# Fitting an antibody to an acidic patch on ferredoxin

How can an antibody grip a surface where greasy side chains lie among charged ones? This site on a ferredoxin from Leptolyngbya mixed hydrophobic helix faces with acidic side chains and polar loops, and burying such charges is costly unless they find partners.

Target sequence: MTQSMSLEMQRGLQALTTCKKTCTTTLSYYLHSNTQDRDLSLMCLLRDCAEMCLMSTNLMIDGSEFMGRTFLICAEMCDRCAAACEIYSDDPQMMACAEACHACSQYCSSMGRLSSAYFRRPNFDTFEALVAS

Starting antibody: VH: QVQLTESGPGLVAPSQSLSITCTVSGFSLSSSSVHWVRQPPGKGLEWLVVILPNGRTSYNSALKSRLSISKDNSKSQVFLKMNSLQTDDTAMYYCARLGHLVYWGQGTTLTVSS VL: DIELTQSPATLSVTPGDSVSLSCRASQSVGNYLHWYQQKSHESPRLLIKYASQLESGIPSRFSGSGSGTDFTLSINSVETEDFGMYFCQQLFSRPYTFGGGTKLEIK

In silico complex, binder last:
Amino acid sequence: MTQSMSLEMQRGLQALTTCKKTCTTTLSYYLHSNTQDRDLSLMCLLRDCAEMCLMSTNLMIDGSEFMGRTFLICAEMCDRCAAACEIYSDDPQMMACAEACHACSQYCSSMGRLSSAYFRRPNFDTFEALVAS
Amino acid sequence: QVQLTESGPGLVAPSQSLSITCTVSGFSLSSSSVHWVRQPPGKGLEWLVVILPNGRTSYNSALKSRLSISKDNSKSQVFLKMNSLQTDDTAMYYCARLGHLVYWGQGTTLTVSS
Amino acid sequence: DIELTQSPATLSVTPGDSVSLSCRASQSVGNYLHWYQQKSHESPRLLIKYASQLESGIPSRFSGSGSGTDFTLSINSVETEDFGMYFCQQLFSRPYTFGGGTKLEIK
């Protein structure tokens, strides 16, 4: 598997996976530390960003023709999420999430501007296994 | 006790450069952001720039070509530089923590006059 | 940049009156709006965070409401110490712009 993925795709998988995980853990952290006067926008951004990172990961693995446009949307969502976290700049968990979102956004922006020719469709046997699971 | 204290030259001639220092205490620059805001006499507030705990910066685009921010975490100091000063840069300059936690310095007056 | 328009520019009242100050954003800022009071020769003082959350140590006669583009700061029964300037600030998008202010003055 690693021999069949480019170094760029491996770095992208790491960035997307880290961002998804960190947004998920940060949302859980925020909900446990706050029971009143919650920042609804922050909570929605953390959840939405985690979901978009997961979708982007799946489309990258599948070699989807929609990866490029999805990456641009993912980058925008990550930038908004990072900005919301940075309002809480005194909280190390929030800053860690912002940095994961920035790293993910940088990768997605860079790759989203490139043509879909960078993202080859996977072998049909591999794709069918992913879809069947 | 959280404190931010600005210090600067007070009076500067047009076309010269400004350097203002914000000295902080009661918190660490490695774990908090610092913003700069200015207020011309008798006028409103203008947000200038932020430096984040990790050193990442974001500038007001209207002034970005003339502004530079940096910090020294070990000295607990944040530095604002502004080039090509004009008389309409005359203002009170504040450093502040803004966002979820809010703390303002007392401000330092800059007068740009020949 | 997100423009914040405050109205009225000046509000003349007698102590004991109740007043409302308006802040309107040029695009939605959600609830990312703070209200400040500024007296002559002083730094701004935070009153309300996130549109409606009263800051610790601020009298309960102050309240905030609104979301999106239209925001209101209300002062129930103005006291002599309340005269001064009031500013709103959005924290939705950088630059974190301020409104032009409302001056609350004695009639």
């Amino acid at each position: 598997m690693t021999q069949s993925m480019s170094l760029e795709m491996q770095r992208g998988l790491q960035a997307l996976t880290t961002c998804k995980k960190t947004c998920t853990t940060t949302l859980s952290y925020y909900l446990h530390s706050n029971t009143q006067d919650r920042d609804l926008s922050l909570m929605c951004l953390l959840r939405d960003c985690a979901e978009m990172c997961l979708m982007s990961t799946n489309l990258m693995i599948d070699g989807s023709e929609f990866m490029g446009r999805t990456f641009l949307i993912c980058a925008e969502m990550c930038d908004r999420c990072a900005a919301a976290c940075e309002i809480y700049s005194d909280d190390p968990q929030m800053m860690a999430c912002a940095e994961a979102c920035h790293a993910c956004s940088q990768y997605c922006s860079s790759m989203g501007r490139l043509s879909s020719a960078y993202f080859r469709r996977p072998n049909f046997d591999t794709f069918e296994a992913l879809v069947a699971s | 006790q959280v404190q931010l204290t600005e210090s600067g030259p007070g009076l500067v001639a047009p076309s010269q450069s400004l350097s203002i220092t914000c000295t902080v205490s009661g918190f660490s620059l490695s774990s908090s952001s610092v913003h700069w805001v200015r207020q011309p006499p008798g006028k409103g507030l203008e947000w200038l720039v932020v430096i984040l705990p990790n050193g990442r910066t974001s500038y007001n685009s209207a002034l970005k070509s003339r502004l530079s921010i940096s910090k020294d975490n070990s000295k607990s100091q944040v530095f604002l530089k502004m080039n090509s000063l004009q008389t309409d840069d005359t203002a009170m300059y504040y450093c502040a923590r803004l966002g979820h936690l809010v703390y303002w310095g007392q401000g330092t007056t800059l007068t740009v006059s020949s | 940049d997100i423009e914040l328009t405050q109205s009225p520019a000046t509000l003349s009242v007698t102590p004991g009156d109740s007043v409302s100050l308006s802040c309107r954003a040029s695009q939605s800022v959600g609830n990312y709006l703070h209200w400040y009071q500024q007296k002559s020769h002083e730094s701004p003082r935070l009153l309300i965070k996130y549109a409606s959350q009263l800051e610790s140590g601020i009298p309960s006669r102050f309240s905030g409401s609104g979301s999106g583009t239209d925001f209101t700061l209300s002062i129930n029964s103005v006291e002599t110490e309340d005269f001064g300037m009031y500013f709103c600030q959005q924290l939705f998008s950088r630059p974190y712009t301020f409104g032009g202010g409302t001056k609350l003055e004695i009639k």

Numbering is sequential along each chain, and residues without a VH or VL label belong to the target. All structures and outcomes here were computed, and none was measured.

Initially, VH His100, VL Tyr32 and VL Leu91 surrounded Ile87, while VH Arg97 paired with Asp90 and VL Arg94 with Glu86. Each design was built on and compared with the current lead, at first the starting antibody.

## 1. VH S32N/P53T and VL Y32R

These mutations were predicted to impair binding. The antibody changed pose: VL Arg32 met Tyr29, Asp91 and Pro92, whereas the tyrosine had touched Asp39, Ser41 and Ile87. VH Asn32 lacked the serine's hydrogen bond to Asp90, and VH position 53 moved from Ser89 and Met95 to Ile87. No single mutation could be blamed.

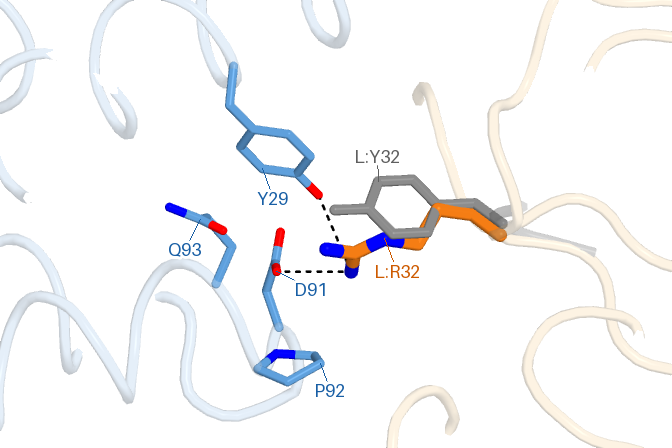
VL Y32R near Tyr29, Asp91 and Pro92, with the old binder laid onto the new pose (old side chain gray, new orange, target blue). Here and below, any dashes link polar atoms that lie close in one sampled model; the text goes by what most predictions agree on, which may be fewer bonds.

## 2. VH L101E

VH L101E was predicted to destabilize the complex severely. The leucine had rested against Asp90, and the glutamate variant had no reliable pose. Repulsion between two carboxylates was a plausible cause.

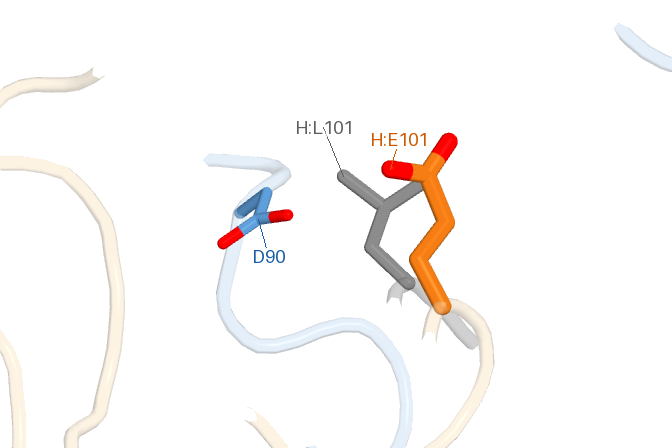
VH L101E beside Asp90.

## 3. VH L101A and VL Y50R/F92L

This trio was predicted to impair binding sharply. VH Leu101 had contacted Asp90, VL Phe92 had lain against Arg80, and VL Tyr50 had grazed Asp39, Ile87 and Tyr88. Lost packing may have mattered, but no dependable pose emerged to show it.

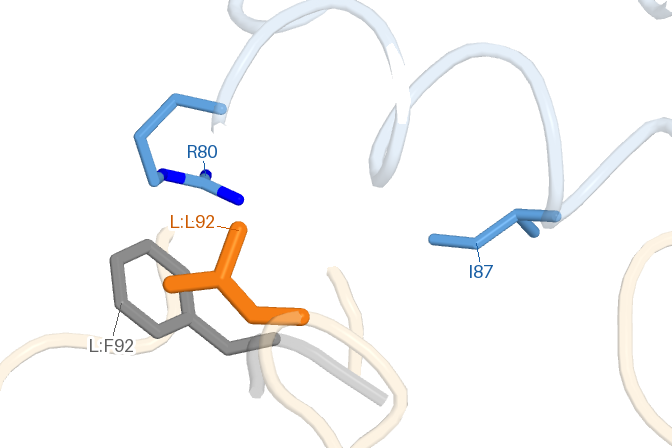
VL F92L near Arg80 and Ile87, laid onto the earlier pose.

## 4. VH R97G

Glycine here was predicted to destabilize the complex. The salt bridge to Asp90 vanished, as did the VH Ser32 hydrogen bond to it. VH His100 also lost its backbone bond with Ile87 and its contact with Tyr88, suggesting that flexible glycine unsettled CDR-H3.

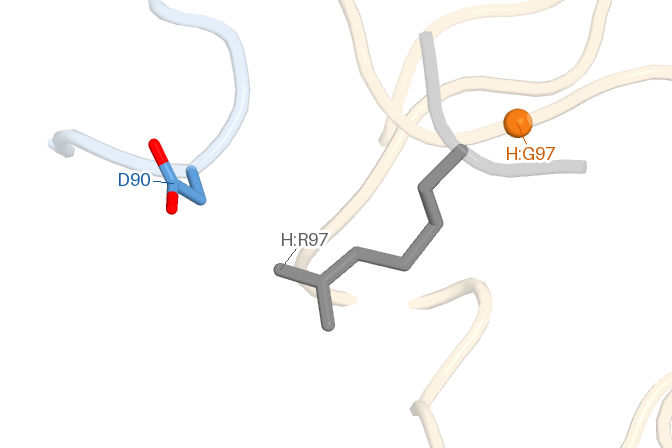
VH R97G beside Asp90.

## 5. VL R94Y

VL R94Y was predicted to improve binding, and this design became the current lead. A hydrogen bond to Glu86 replaced the salt bridge, while VH Pro53 lost contact with Ser89. Tyrosine may have suited this spot because it can satisfy a carboxylate while being more rigid and easier to bury than arginine.

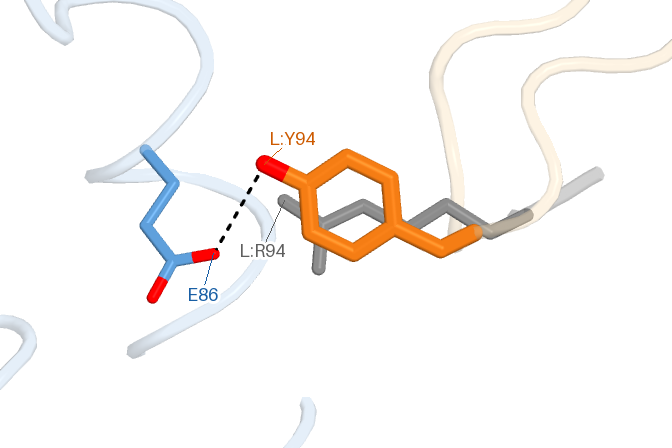
VL R94Y beside Glu86.

## 6. VH G99S and VL Y50I/Y94R

A large loss of stability was predicted for this combination, which had no trustworthy pose. It undid the previous gain, replaced a VL tyrosine lying against Ile87, and added a side chain where VH Gly99 had skimmed that residue. VL Arg94 had allowed a pose earlier, so the reversion alone seemed an insufficient explanation.

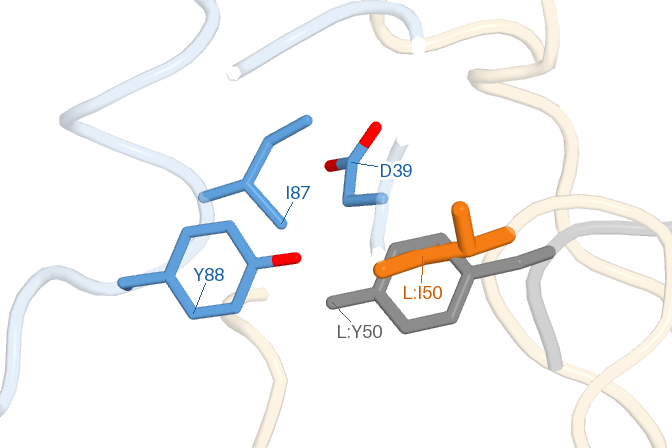
VL Y50I near Asp39, Ile87 and Tyr88.

## 7. VH L101E

On the new lead, VH L101E was again predicted to impair binding, though less severely. The glutamate sat close to Asp90 where leucine had packed, supporting the idea of charge repulsion. VL Tyr94 also lost its bond to Glu86, and new contacts with Ser41 and Ser89 did not compensate.

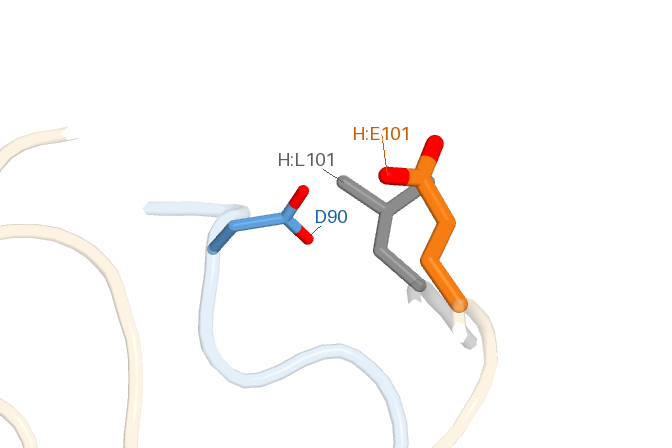
VH L101E beside Asp90.

## 8. VL L91V/F92W/Y94S

Together, these mutations were predicted to destabilize the complex greatly. The original CDR-L3 residues had contacted Ile87, Arg80 and Glu86, respectively. Valine and serine may have fallen short while tryptophan crowded the helix, but without a credible pose this remained conjecture.

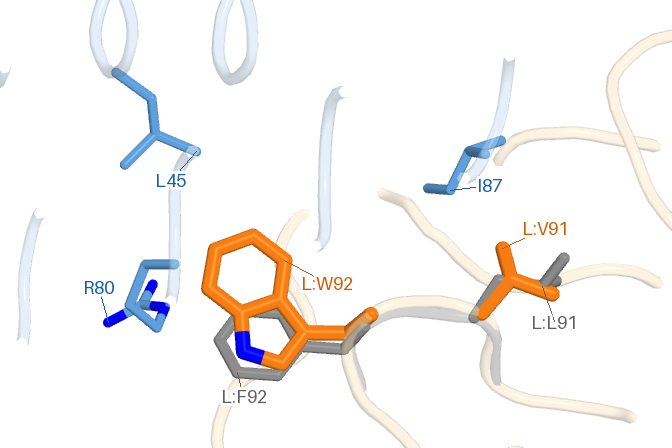
VL L91V/F92W near Leu45, Arg80 and Ile87, laid onto the earlier pose.

## 9. VL N31W

Tryptophan at this position was predicted to impair binding drastically, and no convincing pose was found. The asparagine had only brushed Asp39 and Ser41, but that polar edge probably had little room for a bulky ring.

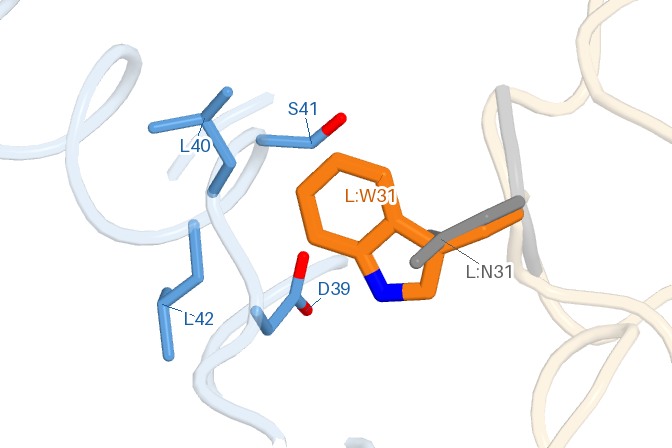
VL N31W near Asp39 and Ser41, laid onto the earlier pose.

## 10. VL Y32F/Q53N/F92L

The model predicted that this set would strongly destabilize the complex. VL Phe32 packed broadly but lacked the hydroxyl that had bonded to Asp39 and the Leu42 backbone. VL Asn53 lost the glutamine's bond to the Asp37 backbone, and VL Leu92 only grazed Arg80. Extra packing apparently could not offset these losses, whose individual costs were unresolved.

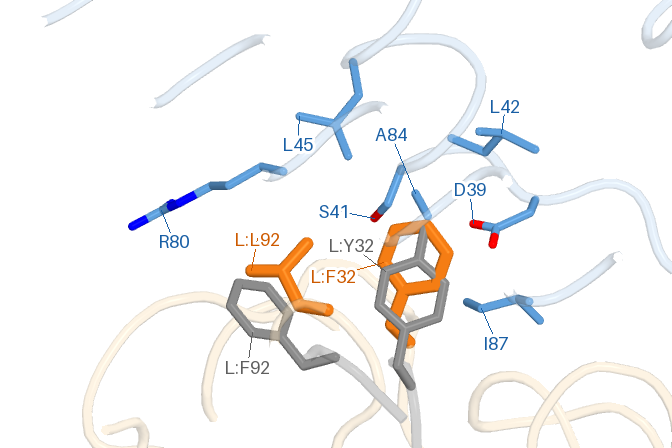
VL Y32F/F92L near Asp39, Leu42, Arg80 and Ile87.

## 11. VH V34I

VH V34I was predicted to leave binding essentially unchanged, and it was not kept. Neither side chain made lasting contact with the target, although VH Pro53 regained Ser89.

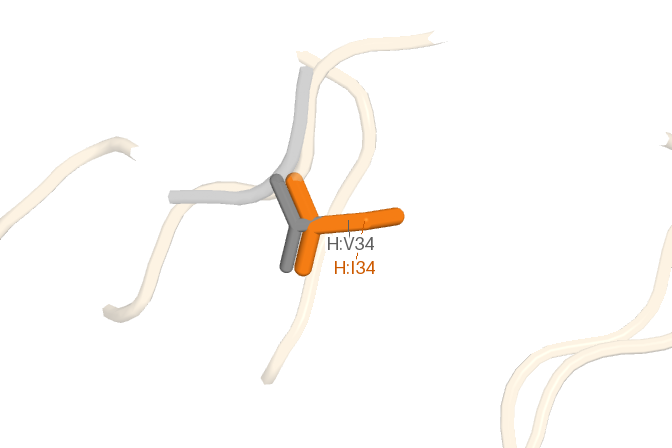
VH V34I, with no target residue close enough to draw.

## 12. VH S32N

Alone, VH S32N was predicted to impair binding. Asparagine pressed against Asp90, which serine had touched only lightly in the current lead, and both VH Arg97 and VH Leu101 lost contact with it. The larger side chain may have displaced them.

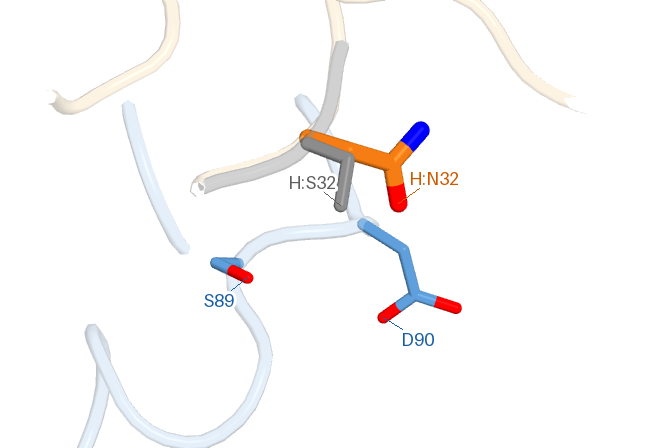
VH S32N beside Ser89 and Asp90.

## 13. VH S31D/S58E and VL F92G

These mutations were predicted to stabilize the complex, and all three entered the current lead. VL Gly92 traded ring packing on Arg80 for a backbone hydrogen bond to it. VH Asp31, like the serine, merely grazed Ser89 and Asp90, and VH position 58 still had no steady contact.

VH Ser33, VH Leu52 and VH Pro53 gained contacts with Ser89 or Glu86. Meanwhile, VH Arg56 lost Glu99, and VH Arg97 and VH Leu101 lost Asp90, so those pairings were dispensable here. Removing the ring may have allowed a closer fit, but no mutation was tested alone.

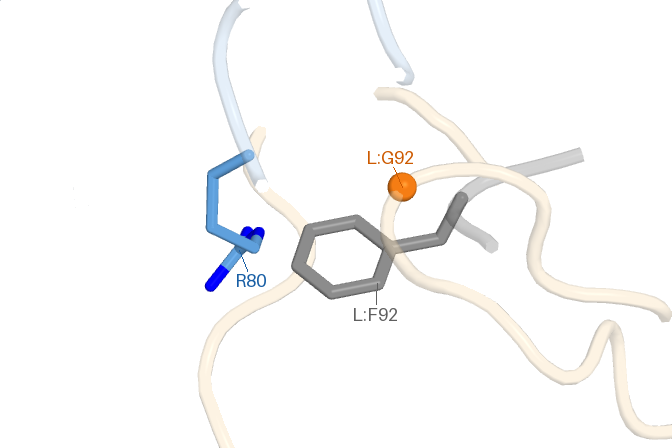
VL F92G beside Arg80.

## 14. VL Y96W

Predicted stability hardly changed with VL Y96W, so the current lead stood. Both rings only skimmed Ile87. VH Leu101 recovered Asp90, while VL Ser28 lost its backbone bond to Arg80.

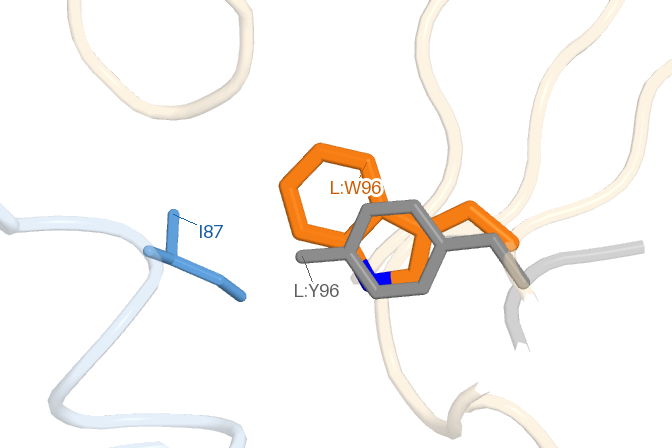
VL Y96W near Ile87.

## 15. VH V102G

This mutation was predicted to destabilize the complex. Neither residue contacted the target steadily, yet VL Ser28 lost its bond to Arg80 and VL Asn31 its bond to Asp39. The effect seemed indirect, perhaps arising from a looser CDR-H3.

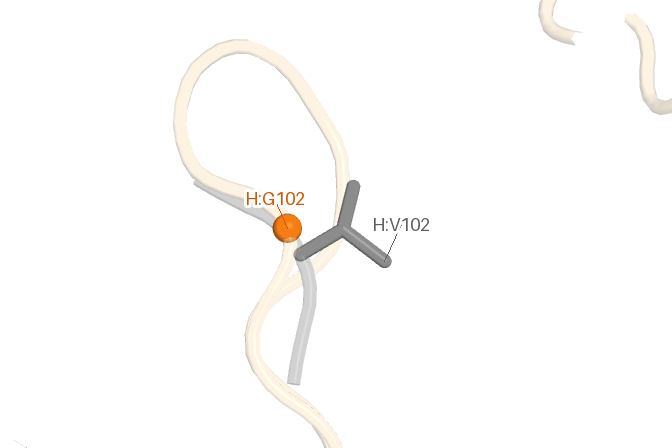
VH V102G, with no target residue close enough to draw.

## What the predictions favored

Design 13 was the best overall, carrying VH S31D/S58E and VL F92G/R94Y. It was predicted to bind far better than the starting antibody, with a confidently modelled interface.

Final antibody: VH: QVQLTESGPGLVAPSQSLSITCTVSGFSLSDSSVHWVRQPPGKGLEWLVVILPNGRTEYNSALKSRLSISKDNSKSQVFLKMNSLQTDDTAMYYCARLGHLVYWGQGTTLTVSS VL: DIELTQSPATLSVTPGDSVSLSCRASQSVGNYLHWYQQKSHESPRLLIKYASQLESGIPSRFSGSGSGTDFTLSINSVETEDFGMYFCQQLGSYPYTFGGGTKLEIK

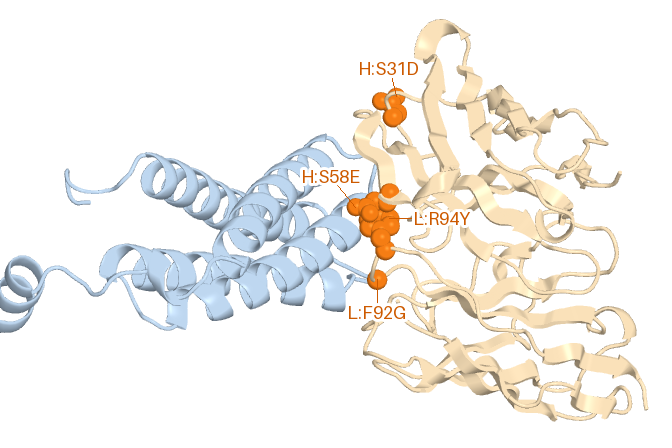
The final complex, with the target pale blue, the antibody pale orange and the mutated side chains as orange spheres.

The predictions favored enclosing Ile87 with rings and hydrophobic side chains: VH His100, VL Tyr32, VL Tyr50 and VL Leu91. Tyrosine suited VL positions 32 and 94, packing on the target while bonding to Asp39 and Glu86, respectively. Compact polar residues, VL Asn31 and VH Ser33, engaged Ser41 and Ser89. Arg80 bonded to the backbones of VL Ser28 and VL Gly92, while VH Leu52 and VH Pro53 covered Met95 and VH Arg56 reached Glu86 and His102.

The changes to avoid, by these predictions, were glutamate at VH position 101 beside Asp90, tryptophan at VL position 31, asparagine at VH position 32, and glycine at VH positions 97 or 102.